Biochemist: Our target is TsaE, the tRNA threonylcarbamoyladenosine biosynthesis protein from a Parcubacteria group bacterium, possibly a single domain of it. The binder is a 94-residue minibinder. Here are the two chains.
Target: MMKILEIKTKGEKETKKVAEMFGREILTLKISKAVAIGLEGDLGAGKTTFAKGFAKGLGIKEEMKSPTFILMRVFRIPRIKNQESRIRHFLHFDAYRIDSAREFASLGFEDFLKDAENILLVEWSDKIKKILPKNYFLFRFKHLGKNNRLITLFA
Starting binder: KTKKYKFKINEEEYKKFKKDKKNTKPKPLFVIEMDDDDDLDDDEDKYIRLMIRFILVNLIIKVFGDLSDDDFKKLIKLFKKLKKLLKKIKKKNQ

Here is the predicted structure of the unmutated complex.
Amino acid sequence: MMKILEIKTKGEKETKKVAEMFGREILTLKISKAVAIGLEGDLGAGKTTFAKGFAKGLGIKEEMKSPTFILMRVFRIPRIKNQESRIRHFLHFDAYRIDSAREFASLGFEDFLKDAENILLVEWSDKIKKILPKNYFLFRFKHLGKNNRLITLFA
Amino acid sequence: KTKKYKFKINEEEYKKFKKDKKNTKPKPLFVIEMDDDDDLDDDEDKYIRLMIRFILVNLIIKVFGDLSDDDFKKLIKLFKKLKKLLKKIKKKNQ
Repeated sequence: MMKILEIKTKGEKETKKVAEMFGREILTLKISKAVAIGLEGDLGAGKTTFAKGFAKGLGIKEEMKSPTFILMRVFRIPRIKNQESRIRHFLHFDAYRIDSAREFASLGFEDFLKDAENILLVEWSDKIKKILPKNYFLFRFKHLGKNNRLITLFA
Repeated sequence: KTKKYKFKINEEEYKKFKKDKKNTKPKPLFVIEMDDDDDLDDDEDKYIRLMIRFILVNLIIKVFGDLSDDDFKKLIKLFKKLKKLLKKIKKKNQ
């Protein structure tokens, strides 16, 4: 995977804002396959904040909470003006409590990857690397001290 | 001055990314430093949005294979727009 983008943010607000921009922009694109997004990083490094912002950018108004104990939540993406994408569903996964990728596969993760209407966002995606597609968007989160975060996009 | 946003395009790495199959260099293609989004002017906000769109188009093409004529034209226009807007932002911050 290649390092594409580095983002330094000084607070939760900026992390959420950049994630919102990603969510808004992805809907403007022609996409013929499911989109997989992995989030990696230590606890409190900004993964859930990013997921909340991204969902907001998709137009999802429901309160976003990490599905740590239920493993997955599914949201319908409202249609926006000038939307060229086929994307209609946002699937938010949290692999924090998963002991093996096989447990996660039992949720039907690989089947969701076959549906071009789906965006899949996986917190703690390093725990399920074996079932992630070869090409996906990886965001890695690191603490830089205080409220500063480094968010690195790989693809 | 108290708050500064840093934006960078690594044009040499982008040329390699576009031409080459693999690039293992550690340097990123793009850099953003965000201090406070309330301080973003219209040009800076637009730059970040366009850069994200540019990145997403490149990645979608790479994942899905062939680049359509329309996709290629969009990429060239976006890249030129990004460079022009970045120069404008840098002049304003001098």
How does the binder sit?

Structural biologist: Every structure and every binding effect we discuss is computed, not measured at the bench. In the model, binder strand 2 lies along a target strand, and the backbones of L29, F30, I32 and M34 hydrogen-bond with target I4, E6, K8 and K10. Binder E33 and D35 pair with target lysines K8 and K10. Binder helix 2 covers a greasy patch: I52 and L56 pack on target F22 and E25, and L59 on target F137 and A155. Near the helix's end, F64 lies against target K33.

Biochemist: Start there, with F64->N. What does F64 do, and is predicted binding tighter or looser after the replacement?

Structural biologist: F64 packs on target K33 and does little else. Tighter, by a large predicted margin, so N64 enters the working design. The N64 side chain hydrogen-bonds to both the backbone and the side chain of target S32. A likely reason is that a polar side chain suits this polar loop better than an aromatic ring.

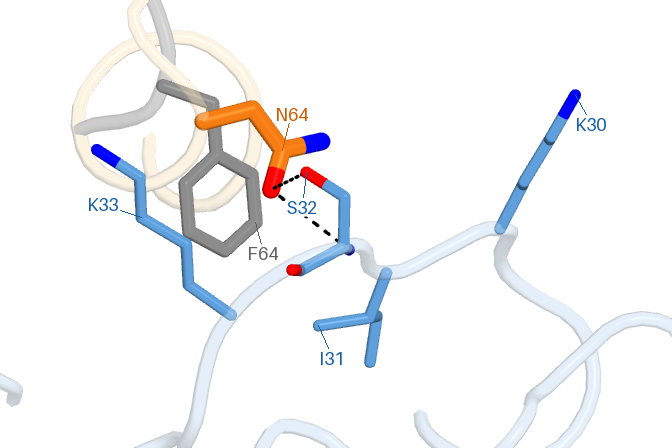
Binder F64->N beside target K30, I31, S32 and K33, with the old side chain in gray, the new one in orange and the target in blue. Here and below, any dashes link polar atoms that lie close in one sampled model; the discussion ignores those that don't recur across predictions.

Biochemist: Next, K22->E, in the loop before strand 2. Is that variant predicted to be worse at binding than the working design?

Structural biologist: K22 has no steady contact with the target. No, the two are predicted to be comparable, and K22 stays. E22 only grazes target M2. With so little in reach, even a reversal of charge probably has little to act on.

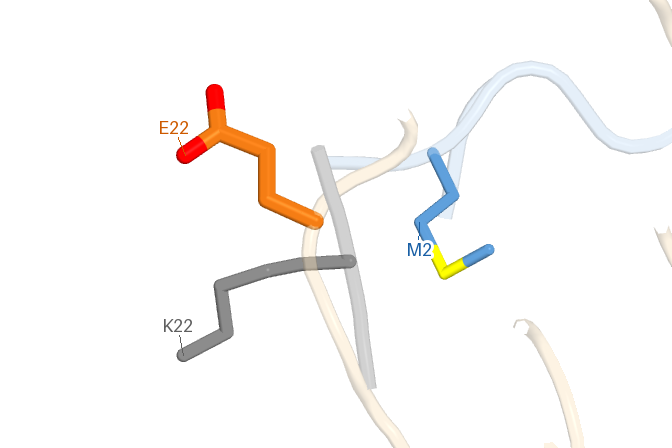
Binder K22->E, with target M2.

Biochemist: Now F17->L, on helix 1. Is this variant predicted to bind the target more tightly or more loosely than the working design?

Structural biologist: F17 packs on target M2 and I4. Neither; the prediction has it binding about as well, and F17 is kept. L17 still packs on M2 but loses I4. Both side chains are greasy, which may be all this spot asks for.

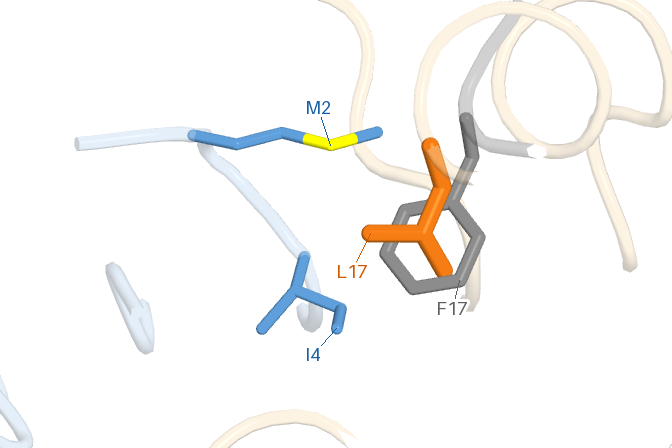
Binder F17->L, with target M2 and I4.

Biochemist: Then a pair of loop replacements, T24->K with D38->E. With respect to the target, is this variant predicted to bind more tightly?

Structural biologist: T24 touches nothing steadily. D38 forms a salt bridge with target K13, and its backbone hydrogen-bonds to target K17. No, predicted binding is essentially unchanged, so neither replacement is carried forward. K24 finds no steady contact, and E38 loses both of D38's. That salt bridge may contribute little, though a pair of changes can't prove it.

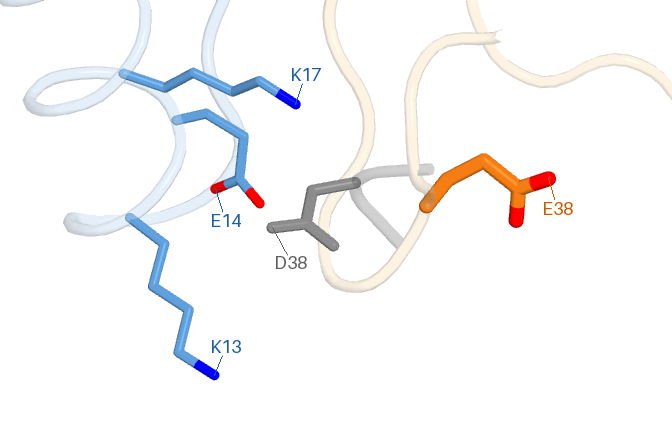
Binder D38->E, with target K13, E14 and K17.

Biochemist: Another pair: F17->Y on helix 1 and R53->N on helix 2. Is the prediction tighter or looser?

Structural biologist: F17 packs on target M2 and I4, while R53 forms a salt bridge with target E25. Looser, the model predicts, so both originals stay. Y17 keeps only M2, and N53 hydrogen-bonds to E25. Asparagine carries no charge to pair with that glutamate, which may be part of the loss, but the variant doesn't separate the two replacements.

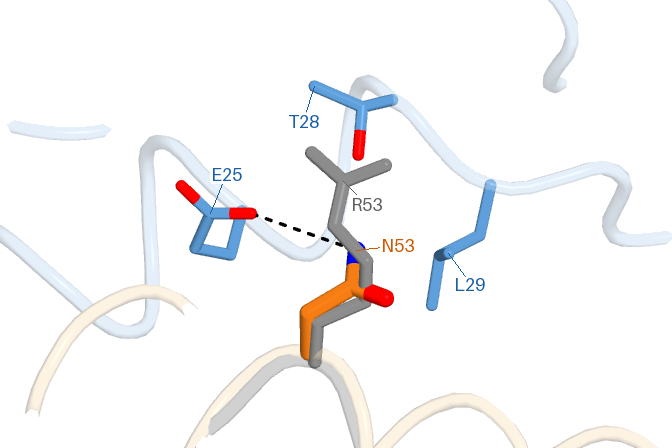
Binder R53->N, with target E25, T28 and L29.

Biochemist: F17->L returns, now alongside L56->A in the middle of helix 2. Is this variant predicted to be worse than the working design?

Structural biologist: L56 is deeply involved, packing on target F22, E25, I26, L29 and F137. Even so, no: they're predicted to be comparable, and the working design stands. A56 touches only L29. The contacts alone don't explain why so large a trim costs so little. Some packing does appear nearby, with binder L59 reaching target N135 and Y136, and that may compensate.

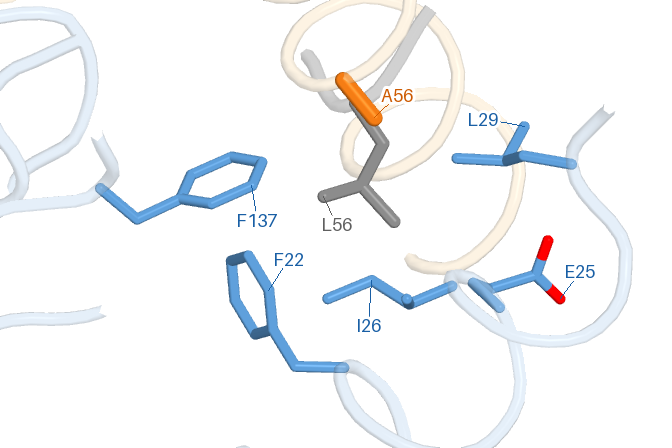
Binder L56->A, with target F22, E25, I26, L29 and F137.

Biochemist: Further along helix 2, L59->Q and V63->I together. Is this variant predicted to bind more tightly or more loosely?

Structural biologist: L59 packs on target F137 and A155, and V63 on target K33 and N135. More tightly, according to the prediction, so Q59 and I63 both join N64 in the working design. The Q59 side chain hydrogen-bonds to the backbone of target Y136 while still packing on F137 and A155. I63 keeps N135 but not K33. Gaining a polar contact without giving up the packing is a plausible reason, though the credit belongs to the pair.

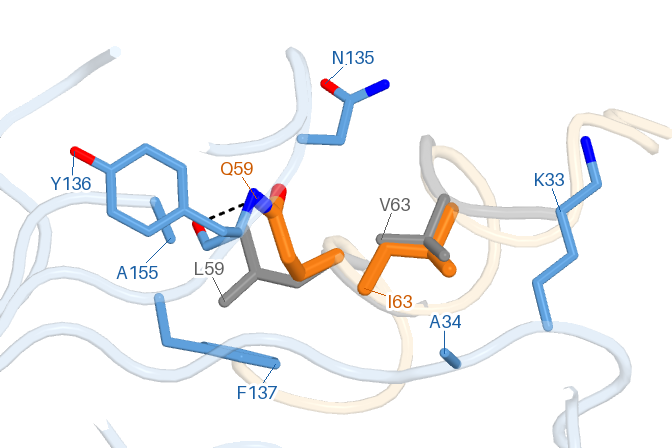
Binder L59->Q and V63->I, with target K33, A34, N135, Y136, F137 and A155.

Biochemist: Back to position 56, this time L56->H alone. Is it predicted to bind more tightly than the working design?

Structural biologist: L56 still packs on target F22, E25, I26, L29 and F137. No; binding is predicted to be weaker, and L56 stays. H56 keeps all five neighbors and even adds a side-chain hydrogen bond to the backbone of F22. So the contact list doesn't account for the loss. My inference is that a polar ring is poorly suited to such a greasy pocket.

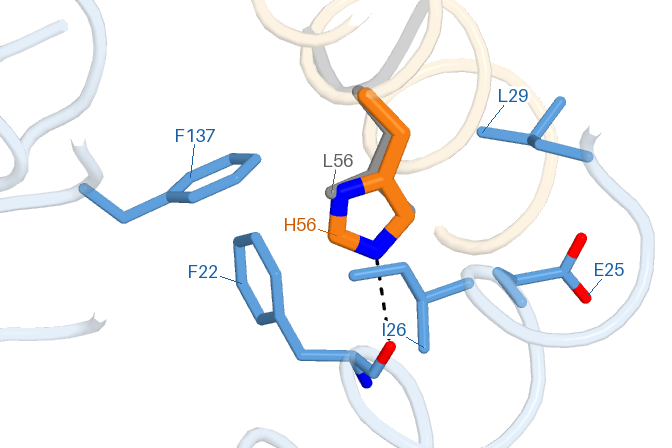
Binder L56->H, with target F22, E25, I26, L29 and F137.

Biochemist: What about L56->N combined with L29->F, in the stretch leading into strand 2? Tighter or looser, by the prediction?

Structural biologist: L29 packs on target I4 and shares backbone hydrogen bonds with it, and L56 fills the pocket we just described. Much looser, by prediction, and neither replacement is kept. The model doesn't settle on a trustworthy placement for this variant, so there are no new contacts to interpret. A polar asparagine in a greasy pocket could contribute, but the share due to F29 is unknown.

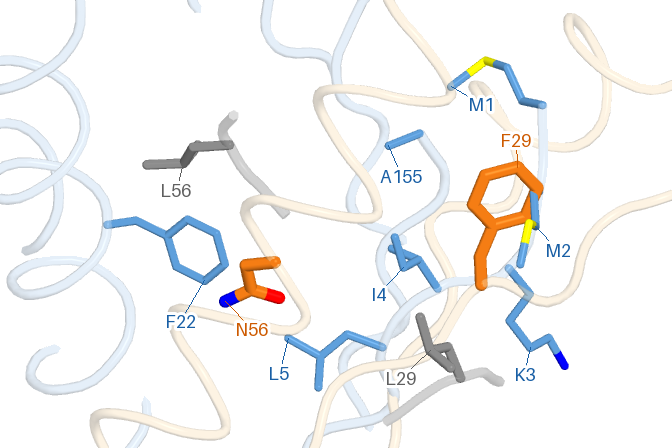
Binder L56->N and L29->F, laid onto the earlier design's pose, near target M2, K3, I4, L5 and F22.

Biochemist: On strand 2, M34->L, paired with D45->I at the start of helix 2. Is this one predicted to be worse than the working design?

Structural biologist: M34 packs on target T9 and E14 and shares backbone hydrogen bonds with K8 and K10. D45 just brushes target M21. No, the prediction rates them comparable, and the working design is unchanged. L34 keeps the backbone bonds and E14 but loses T9, while I45 still only brushes M21. Leucine and methionine are both greasy and similar in size, which probably explains the easy swap.

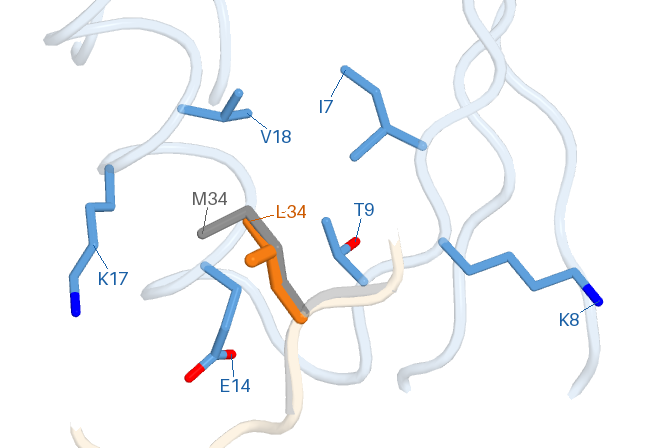
Binder M34->L, with target I7, K8, T9, E14, K17 and V18.

Biochemist: Now Q59->Y and I63->Q, both at recently changed positions. Is predicted binding tighter or looser?

Structural biologist: The Q59 side chain hydrogen-bonds to the backbone of target Y136 and packs on F137 and A155; I63 packs on N135. Neither; predicted binding is about the same, so Q59 and I63 remain. Y59 packs on N135, Y136 and F137. Q63 packs on K33 and hydrogen-bonds to the backbone of A34. Contacts lost and gained may roughly cancel, since binder N64 also gives up its bond to K30.

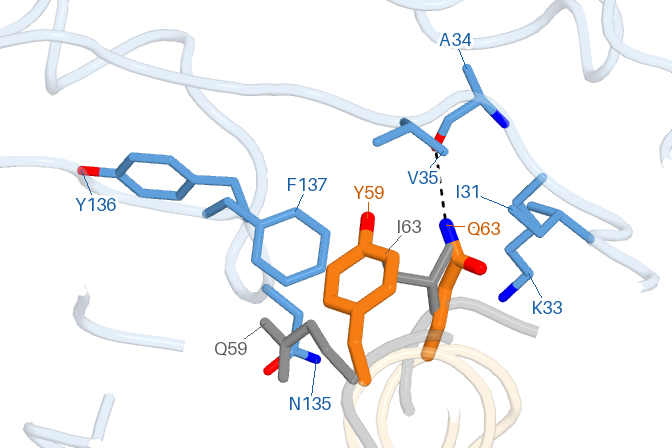
Binder Q59->Y and I63->Q, with target K33, A34, N135, Y136 and F137.

Biochemist: I63->V with N64->F puts two starting residues back. Is that variant predicted to bind more tightly?

Structural biologist: I63 packs on target N135, and the N64 side chain hydrogen-bonds to S32 and to the backbone of K30. No; binding is predicted to be weaker, and I63 and N64 stay. F64 packs on I31, S32 and K33, but the polar bonds are gone. V63 makes a backbone hydrogen bond to K33. Losing N64's hydrogen bonds is the likelier cause, in keeping with the first variant, though V63 could contribute.

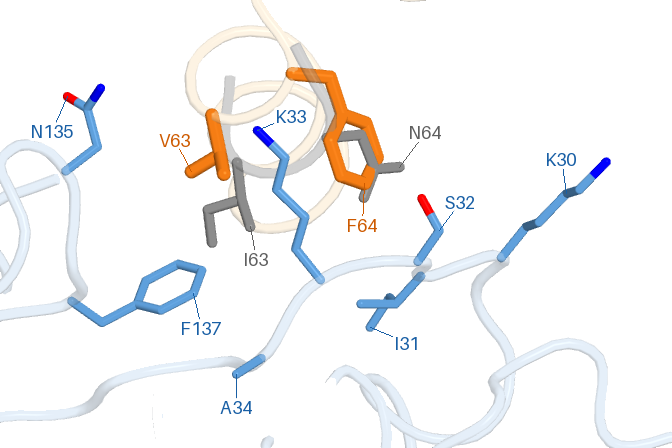
Binder N64->F and I63->V, with target K30, I31, S32, K33 and N135.

Biochemist: Position 29 again, L29->Y, with D36->N in the loop after strand 2. Does the prediction come out tighter or looser?

Structural biologist: L29 packs on target I4 and pairs with its backbone, and D36 hardly meets target E14. Much looser in the prediction, so both originals stay. Y29 packs on M2 and I4 and keeps the backbone bonds, and N36 is as marginal as D36 was. Elsewhere, binder P26 loses its backbone bond to K3, and M51 no longer packs on L5. Perhaps the larger, polar-tipped ring disturbs its surroundings, but the contacts don't fully explain so large a drop.

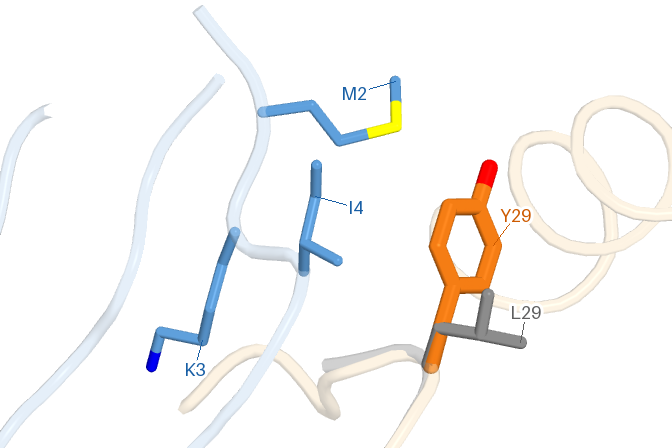
Binder L29->Y, with target M2, K3 and I4.

Biochemist: S68->T, in the loop beyond helix 2. Is it predicted to be worse than the working design?

Structural biologist: S68 has no steady contact with the target. No, they're predicted to be comparable, and S68 stays. T68 touches nothing steadily either, so a small change between similar residues has no obvious way to matter.

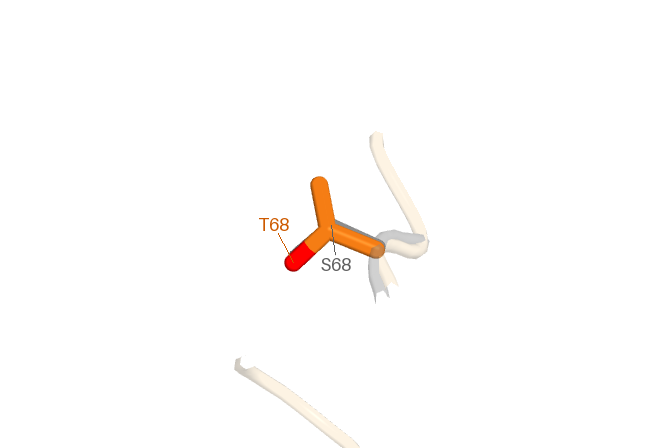
Binder S68->T, with no target residue close enough to be drawn.

Biochemist: K62->R, near the end of helix 2. Is the predicted binding tighter or looser?

Structural biologist: K62 packs on target N135, and its backbone hydrogen-bonds to that same residue. Neither; it is predicted to bind about as well, and K62 is retained. R62 makes the same contacts. The positive charge is preserved too, so the likeness in outcome is unsurprising.

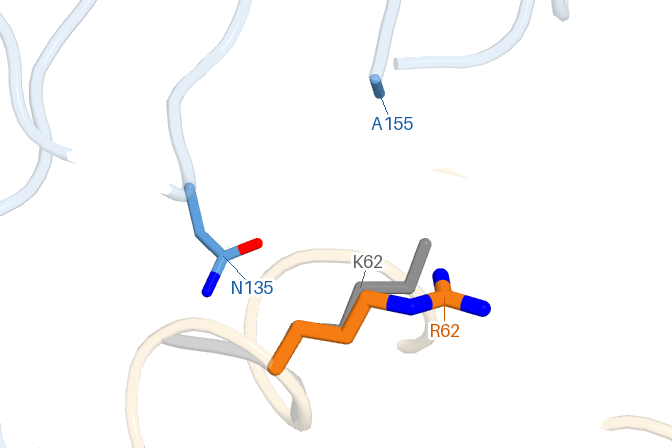
Binder K62->R, with target N135 and A155.

Biochemist: And M34->L with N64->Q. Is this predicted to bind more tightly than the working design?

Structural biologist: M34 packs on target T9 and E14, and the N64 side chain bonds to S32 and to the backbone of K30. No, predicted binding is essentially unchanged, and neither replacement is adopted. L34 keeps its contacts and adds V18. Q64 holds on to S32 but loses K30. Both amides can hydrogen-bond, which may be why the longer one serves about as well.

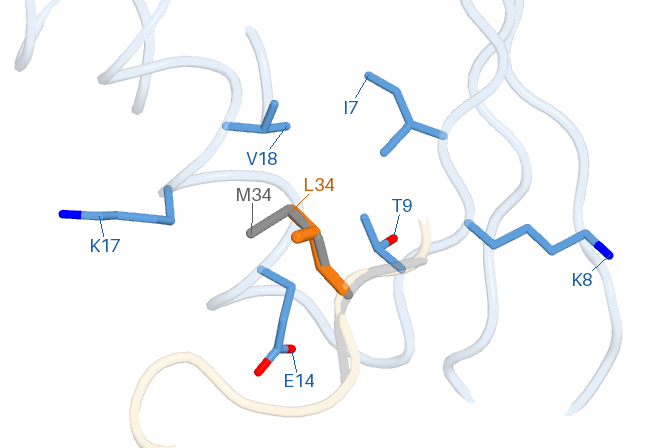
Binder M34->L, with target I7, K8, T9, E14, K17 and V18.

Biochemist: Which design is best overall, then?

Structural biologist: The one carrying F64->N, L59->Q and V63->I, predicted to bind far better than the starting design.
Final binder: KTKKYKFKINEEEYKKFKKDKKNTKPKPLFVIEMDDDDDLDDDEDKYIRLMIRFILVNQIIKINGDLSDDDFKKLIKLFKKLKKLLKKIKKKNQ

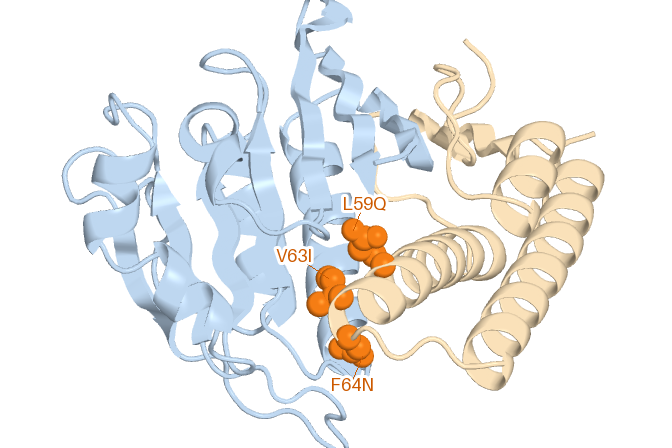
The whole final complex, with the target in pale blue, the binder in pale orange and the side chains that differ from the start as orange spheres.

Biochemist: What does this target want from a binder?

Structural biologist: The predictions favor a polar, hydrogen-bonding side chain at binder position 64, facing target S32. Asparagine is the clearest gain, glutamine looks equivalent in a pair, and phenylalanine does worse. At 59, glutamine can bond to the backbone at Y136 and still pack on F137 and A155, but tyrosine also holds up in a pair. Position 63 accepts isoleucine or glutamine in the pairs tried.

Biochemist: And the greasy parts?

Structural biologist: Keep leucine at 56, against F22, I26, L29 and F137. Histidine weakens predicted binding there, and asparagine appears in a much weaker pair, yet alanine is tolerated alongside F17->L. Keep leucine at 29 too: both variants with an aromatic there fall sharply in the predictions, although each carries a second change. Positions 17 and 34 accept leucine. Retaining R53 opposite E25 is prudent, not proven. The strand pairing along I4 to K10 runs through the final model, but no variant tests it directly. Positions with little or no target contact, such as 22 and 68, offer little to gain in the changes tried.